Researcher: The target is the Roadblock/LAMTOR2 domain-containing protein from Thiobacillus sp. 65-1402.

Target sequence: MSRTSELVKLPGTVAAGLFSRKGFLEEFEGTLNQAEAAEMANLCAAITLTMEMQGRLLGRLADQAGWDGCYGWVTWGPEMSIVAIHDSLCVVQGGQVSFNQVVGAMTASAGTEPIKPGGEGEPNADLG

Starting binder: MSRRRRRRRAIPEQELRELRVRLEIDRAQLNGLLGSSDEGLPPLFDEPDAEDYVDLDPKRPIRFFIPRKLRDEYIRLMREVQRLLAEELEQ

Predicted structure:
């Protein structure tokens, strides 16, 4: 059973996939063609790296662990939207989807907790 | 007399410049792939515990998720970084 197969069944989802940090498409299901899927994977990896850079900068200003509790992003286009959580992506039709459902399913499928409160002092977290 | 005015030492100038360049590249790629939209954003999550998010590029909102209890501090810090990026990199 594939995680992308579970995600692509979500209402409003036209495609789902896994991407590497180098921007390669590792899994993909949906109605988008191969070239579109490859561009999506490349773009998702690039945006994720940009968000990590942004979080490192914010972490230096904040003195607190703020960025490392955020592992997903979403962006909108006129026809399609992209949701990325960790190394998973979903392409959904704009305006016809509940982002709560998509994010919840993606988080559960990735096996990561959706939110980590910053209340625990982790002495060996060395971002930074 | 070089620093100690605000938090000049907290953000390296080279990393700020690189971040701005990457955001512009990401924005251009998004516009090419998805098209541009200046319509109102969709509603935030429709659940009471939905997470809020902010990004640094107001022309193409890329939203990412943050813990709710950090939201106010995060928004304030992001506005400060955006101000620094606009002033240091354009002027």
């Amino acid at each position: 059973m594939s995680r992308t197969s579970e995600l692509v069944k979500l209402p409003g989802t036209v495609a789902a996939g896994l991407f590497s940090r180098k921007g390669f498409l590792e899994e993909f299901e949906g109605t988008l063609n191969q070239a579109e899927a490859a561009e999506m994977a490349n773009l998702c990896a690039a945006i994720t790296l940009t968000m990590e850079m942004q979080g490192r900068l914010l972490g230096r200003l904040a003195d607190q662990a703020g960025w490392d509790g955020c592992y997903g992003w979403v962006t909108w286009g006129p026809e399609m939207s992209i949701v990325a959580i960790h190394d998973s992506l979903c392409v959904v039709q704009g305006g016809q989807v509940s982002f709560n459902q998509v994010v919840g399913a993606m988080t559960a499928s990735a096996g990561t907790e959706p939110i980590k409160p910053g209340g625990e002092g982790e002495p060996n977290a060395d971002l930074g | 007399m070089s620093r100690r005015r605000r938090r000049r030492r907290a953000i390296p100038e080279q990393e700020l410049r690189e971040l701005r360049v990457r955001l512009e590249i990401d924005r251009a790629q998004l516009n090419g792939l998805l098209g541009s939209s200046d319509e109102g954003l969709p509603p935030l999550f429709d659940e009471p515990d939905a997470e809020d998010y902010v990004d640094l590029d107001p022309k193409r909102p890329i939203r990412f998720f943050i813990p709710r209890k950090l939201r106010d501090e995060y928004i304030r810090l992001m506005r400060e970084v955006q101000r620094l990026l606009a002033e240091e990199l354009e002027q």

Modeller: All structures and outcomes here are computed predictions, and real binding may differ.

Researcher: The first trial puts arginine in place of the binder's Pro67, tyrosine in place of Lys69 and histidine in place of Met78. Is that an upgrade?

Modeller: No, a large predicted downgrade, with no reliable bound arrangement. In the starting design, Pro67 grazes the target's Lys116, Lys69 rests on Pro117 and Gly118, and Met78 lies against Gln54 and Leu58. No single mutation can be blamed, and none is kept.

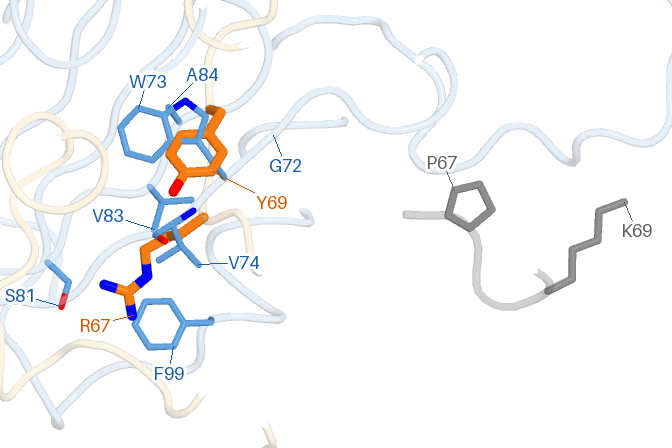
Arg67 and Tyr69 overlaid on the earlier pose near the target's Trp73 and Val74, with old side chains gray, new ones orange and target residues blue. Only one of the repeated predictions is pictured each time, with dashes for its possible hydrogen bonds; the discussion ignores those that don't recur across predictions.

Researcher: What does arginine in place of Gln29 do to affinity?

Modeller: It raises predicted affinity, making this the current lead. Glutamine only leans on the target's Leu43. Arginine keeps that contact and adds a salt bridge to Glu39 and a hydrogen bond to Asn42, so its reach and positive charge probably help.

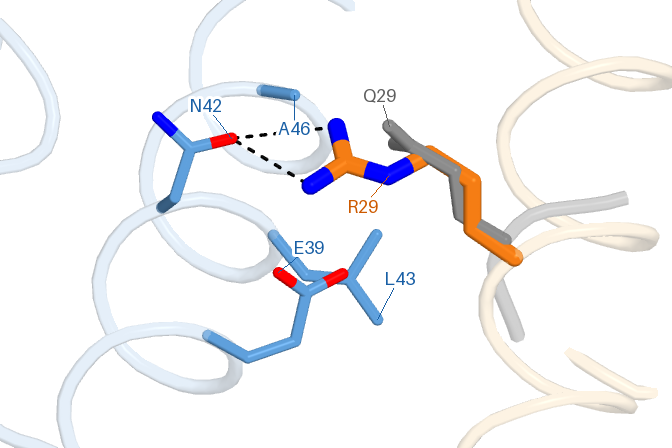
Arginine in place of Gln29, with the target's Glu39, Asn42 and Leu43.

Researcher: Is the binder stronger with proline in place of Ser36, aspartate in place of Leu41 and glycine in place of Arg63?

Modeller: Yes, it is predicted to be stronger, and all three loop mutations join the current lead. Pro36, like serine, hardly reaches the target. Positions 41 and 63 stop packing against the target's Trp76, while the binder's Pro43 settles onto Trp76 and Phe99. Gly63 retains the backbone hydrogen bond to Val74, though Arg29's salt bridge drops out. The credit can't be divided among the three.

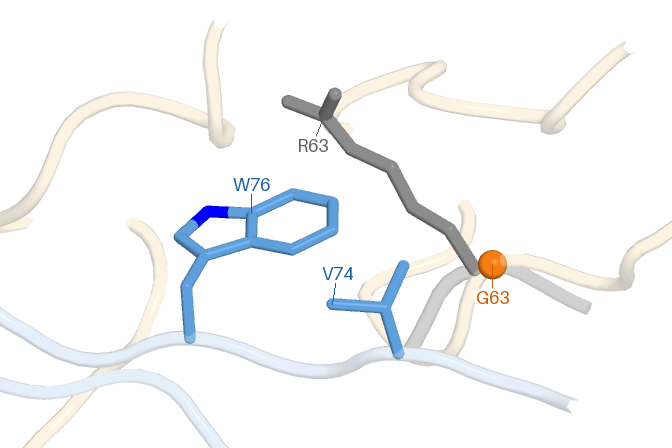
Glycine in place of Arg63, with the target's Val74 and Trp76.

Researcher: Is tyrosine in place of Pro36 an upgrade over the current lead?

Modeller: No, a predicted downgrade. Proline skims the target's Gly77 and Pro78, and the much larger ring only skims Trp76 and Pro78. Proline's rigidity may suit this loop better.

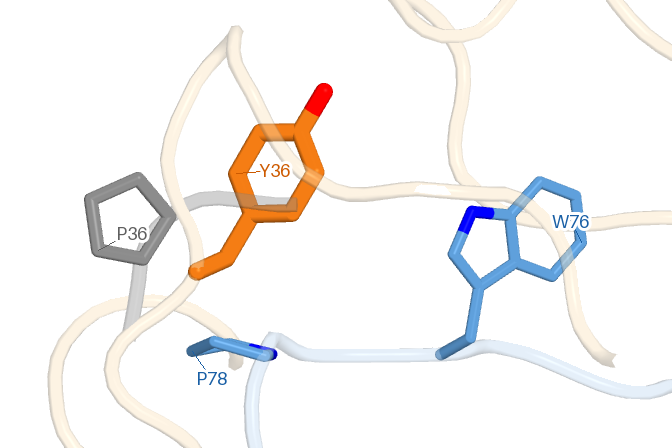
Tyrosine in place of Pro36, with the target's Trp76 and Pro78.

Researcher: How does affinity respond to methionine in place of Leu23, isoleucine in place of the binder's Glu39 and leucine in place of Asp57?

Modeller: Predicted affinity falls. Leu23 sits against the target's Thr50, which methionine only brushes. The two acidic loop residues make little contact, and their hydrophobic replacements do no better. Looser packing at Thr50 could contribute, but this trial doesn't isolate it.

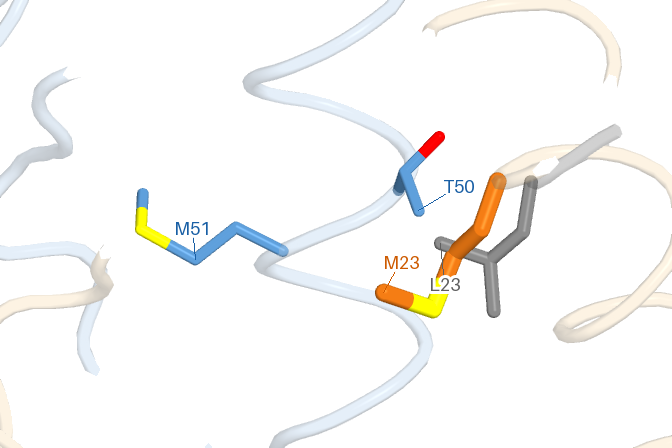
Methionine in place of Leu23, with the target's Thr50 and Met51.

Researcher: Do phenylalanine in place of Arg22, arginine in place of Leu23 and proline in place of the binder's Glu39 make a stronger binder?

Modeller: No, it is predicted to be far weaker, with no dependable pose. Arg22 hydrogen-bonds to the target's Thr50 and the backbone of Ala46, which phenylalanine's ring cannot do. Arg23 also puts a charge where leucine packs against Thr50. Either could hurt, as could proline stiffening a loop that only grazes Pro78.

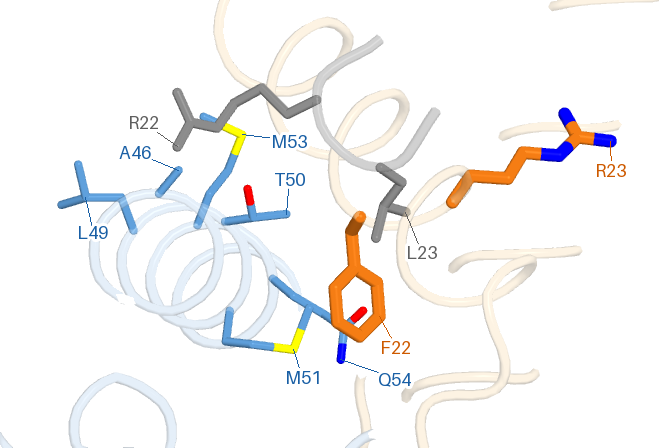
Phe22 and Arg23 overlaid on the earlier pose, with the target's Ala46, Thr50 and Met53.

Researcher: Would tyrosine in place of Gly63 be an upgrade?

Modeller: No, the prediction is a downgrade. The backbone bond to the target's Val74 survives and the ring adds packing on Val74 and Trp76, but the binder's Glu47 loses its contact with Asn100. Glycine may let the loop fit better against this target strand.

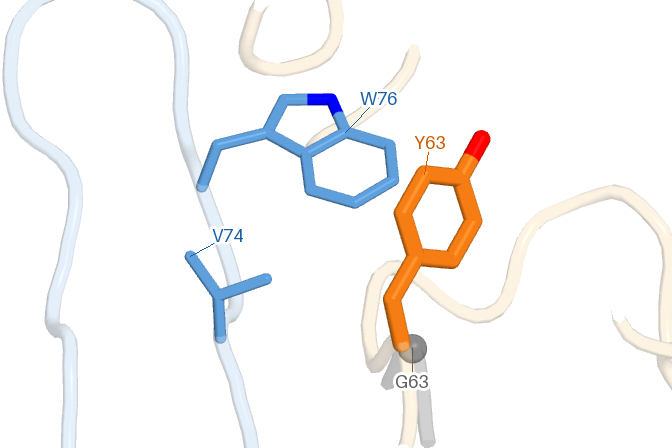
Tyrosine in place of Gly63, with the target's Val74 and Trp76.

Researcher: What does alanine in place of Arg9 do to affinity?

Modeller: It leaves predicted affinity about the same, so the current lead stands. Neither loop residue makes lasting contact with the target, which probably makes the charge dispensable here.

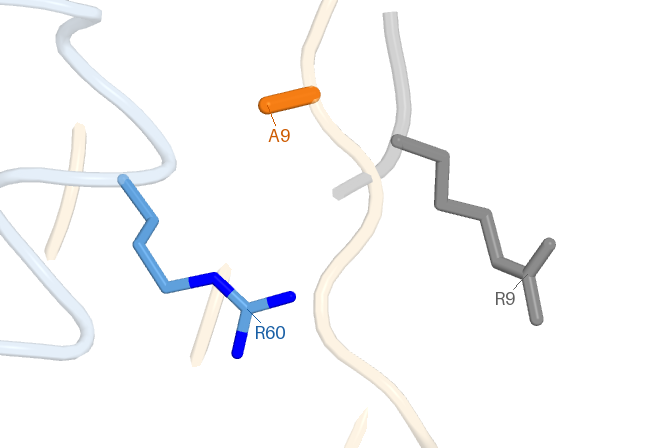
Alanine in place of Arg9, with the target's Arg60.

Researcher: Is the variant with lysine in place of Leu77 a stronger binder?

Modeller: No, weaker in the prediction. From the binder's second helix, leucine nestles against the target's Leu58, Leu61, Ala62 and Trp67. Lysine keeps only Trp67, and its charge likely suits this hydrophobic patch poorly.

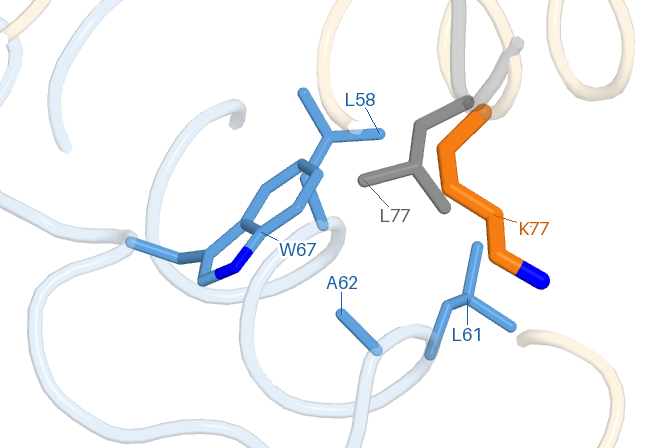
Lysine in place of Leu77, with the target's Leu58, Leu61, Ala62 and Trp67.

Researcher: Is alanine in place of Gly35 an upgrade?

Modeller: No, it's a large predicted downgrade. Glycine lightly touches the target's Gly77 and Pro78, and alanine only Pro78, while the binder's Glu47 loses Asn100. Those shifts hardly explain such a drop. Just past the first helix, the loop may need a backbone shape that favors glycine.

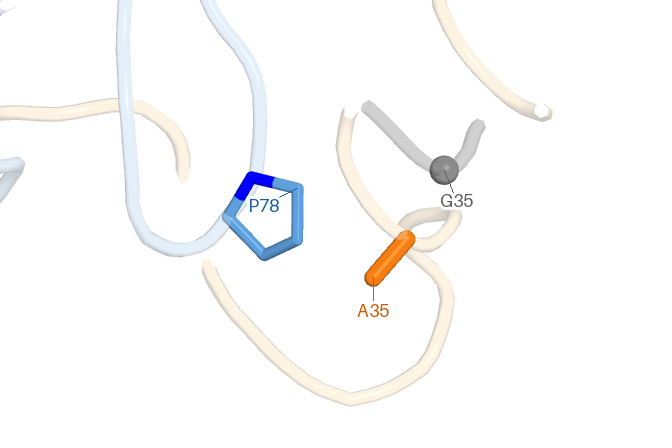
Alanine in place of Gly35, with the target's Pro78.

Researcher: What happens to affinity with glutamate in place of Leu30?

Modeller: Predicted affinity drops sharply, and no convincing complex forms. Leucine fits against the target's Leu43, Ile47 and Thr75. Burying a negative charge on that largely nonpolar surface is probably costly.

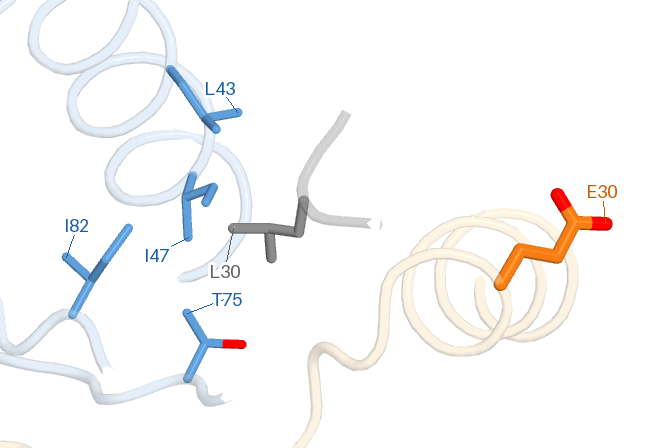
Glutamate in place of Leu30, overlaid on the earlier pose with the target's Leu43, Ile47 and Thr75.

Researcher: Does valine in place of Leu33 give a stronger binder?

Modeller: No, it is expected to bind about as well, and leucine stays. Leucine presses on the target's Met40, whereas the shorter valine just reaches Met40 and Leu43. Close packing here seems optional.

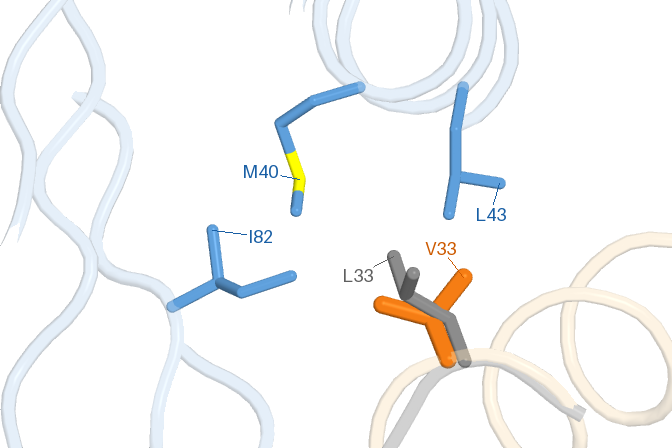
Valine in place of Leu33, with the target's Met40 and Leu43.

Researcher: Is glutamate in place of Asp46 an upgrade?

Modeller: No, a predicted sideways move, and it isn't kept. Aspartate has only glancing contact with the target's Ser98 and Asn100, and glutamate has nothing steady. With the charge unchanged, little seems at stake.

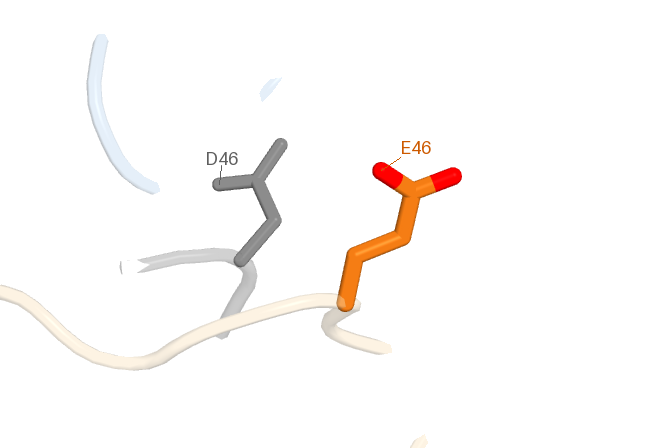
Glutamate in place of Asp46, with the old binder overlaid on the new pose.

Researcher: What does valine in place of Phe64 do to affinity?

Modeller: It raises predicted affinity and enters the current lead. Both side chains lie against the target's Met51, and elsewhere the binder's Leu19 gains contact with Leu57. The contacts don't clearly explain the gain, though a compact, branched residue may fit better beside the target's strand.

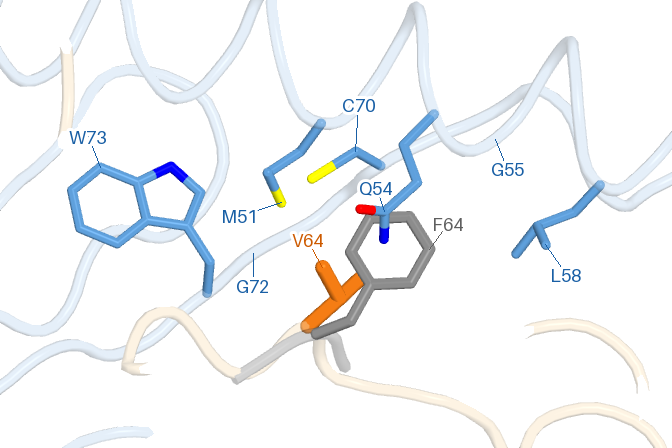
Valine in place of Phe64, with the target's Met51, Cys70 and Trp73.

Researcher: Is the binder stronger with arginine in place of Ala10?

Modeller: No, predicted binding is about the same, so alanine remains. Alanine has no stable contact, while arginine hydrogen-bonds to the backbone of the target's Leu61. Such a bond from a loop may be worth little against competition from water.

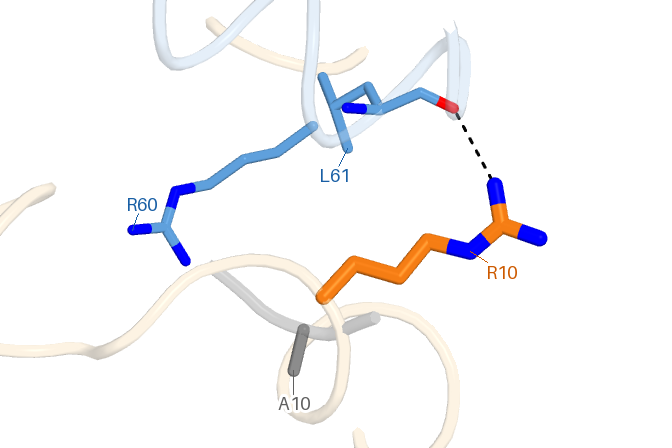
Arginine in place of Ala10, with the target's Arg60 and Leu61.

Researcher: Is valine in place of Leu30 an upgrade?

Modeller: No, a sideways move in the prediction, and leucine stays. Valine keeps the target's Thr75 but gives up Leu43 and Ile47. Set beside the glutamate trial, this suggests that staying nonpolar matters more here than size.

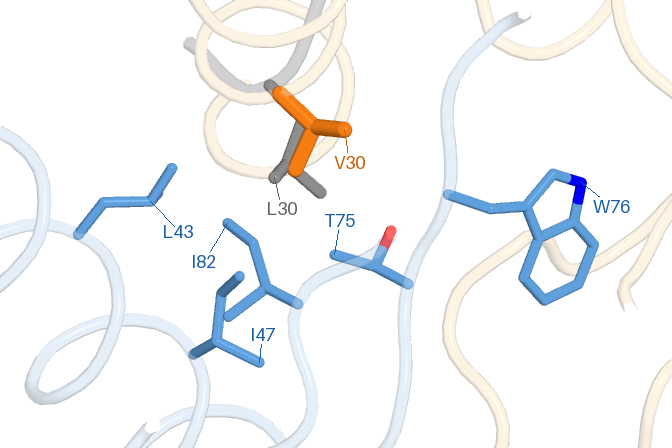
Valine in place of Leu30, with the target's Leu43, Ile47 and Thr75.

Researcher: Which design is best overall?

Modeller: The one carrying Arg29, Pro36, Asp41, Gly63 and Val64, which is predicted to bind far better than the starting design.

Final binder: MSRRRRRRRAIPEQELRELRVRLEIDRARLNGLLGPSDEGDPPLFDEPDAEDYVDLDPKRPIGVFIPRKLRDEYIRLMREVQRLLAEELEQ

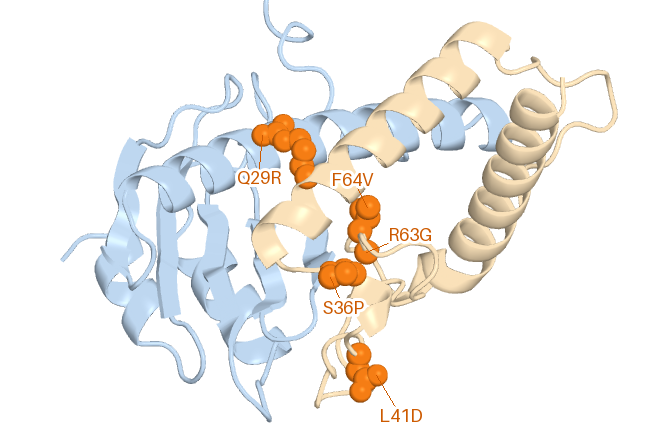
The final complex, with the target pale blue, the binder pale orange and the mutated side chains as orange spheres.

Researcher: What does this target want from a binder?

Modeller: The predictions favor hydrophobic cover for its helices, edged with polar contacts. On the binder, that means a nonpolar residue at 30 facing Leu43, Ile47 and Thr75, and leucine at 77 against Leu61, Ala62 and Trp67. Arginine at 29 suits the target's Glu39 and Asn42. The binder's Arg22, Leu23 and Asp26 surround Thr50, though none is tested alone.

Along the target's strand, the predictions favor glycine at binder position 63, bonding through its backbone to Val74, and a compact valine at 64 against Met51. The binder's Phe65, never mutated, bonds to Gly72 and covers Trp73, Ile85 and Val103, while its Leu34, Pro42 and Pro43 gather around Trp76.

They disfavor charge at binder positions 30 and 77, bulky rings at 36, 63 and 64, and even alanine in place of Gly35. Extra contacts alone, as with Tyr63 or Arg10, do not guarantee better predicted binding.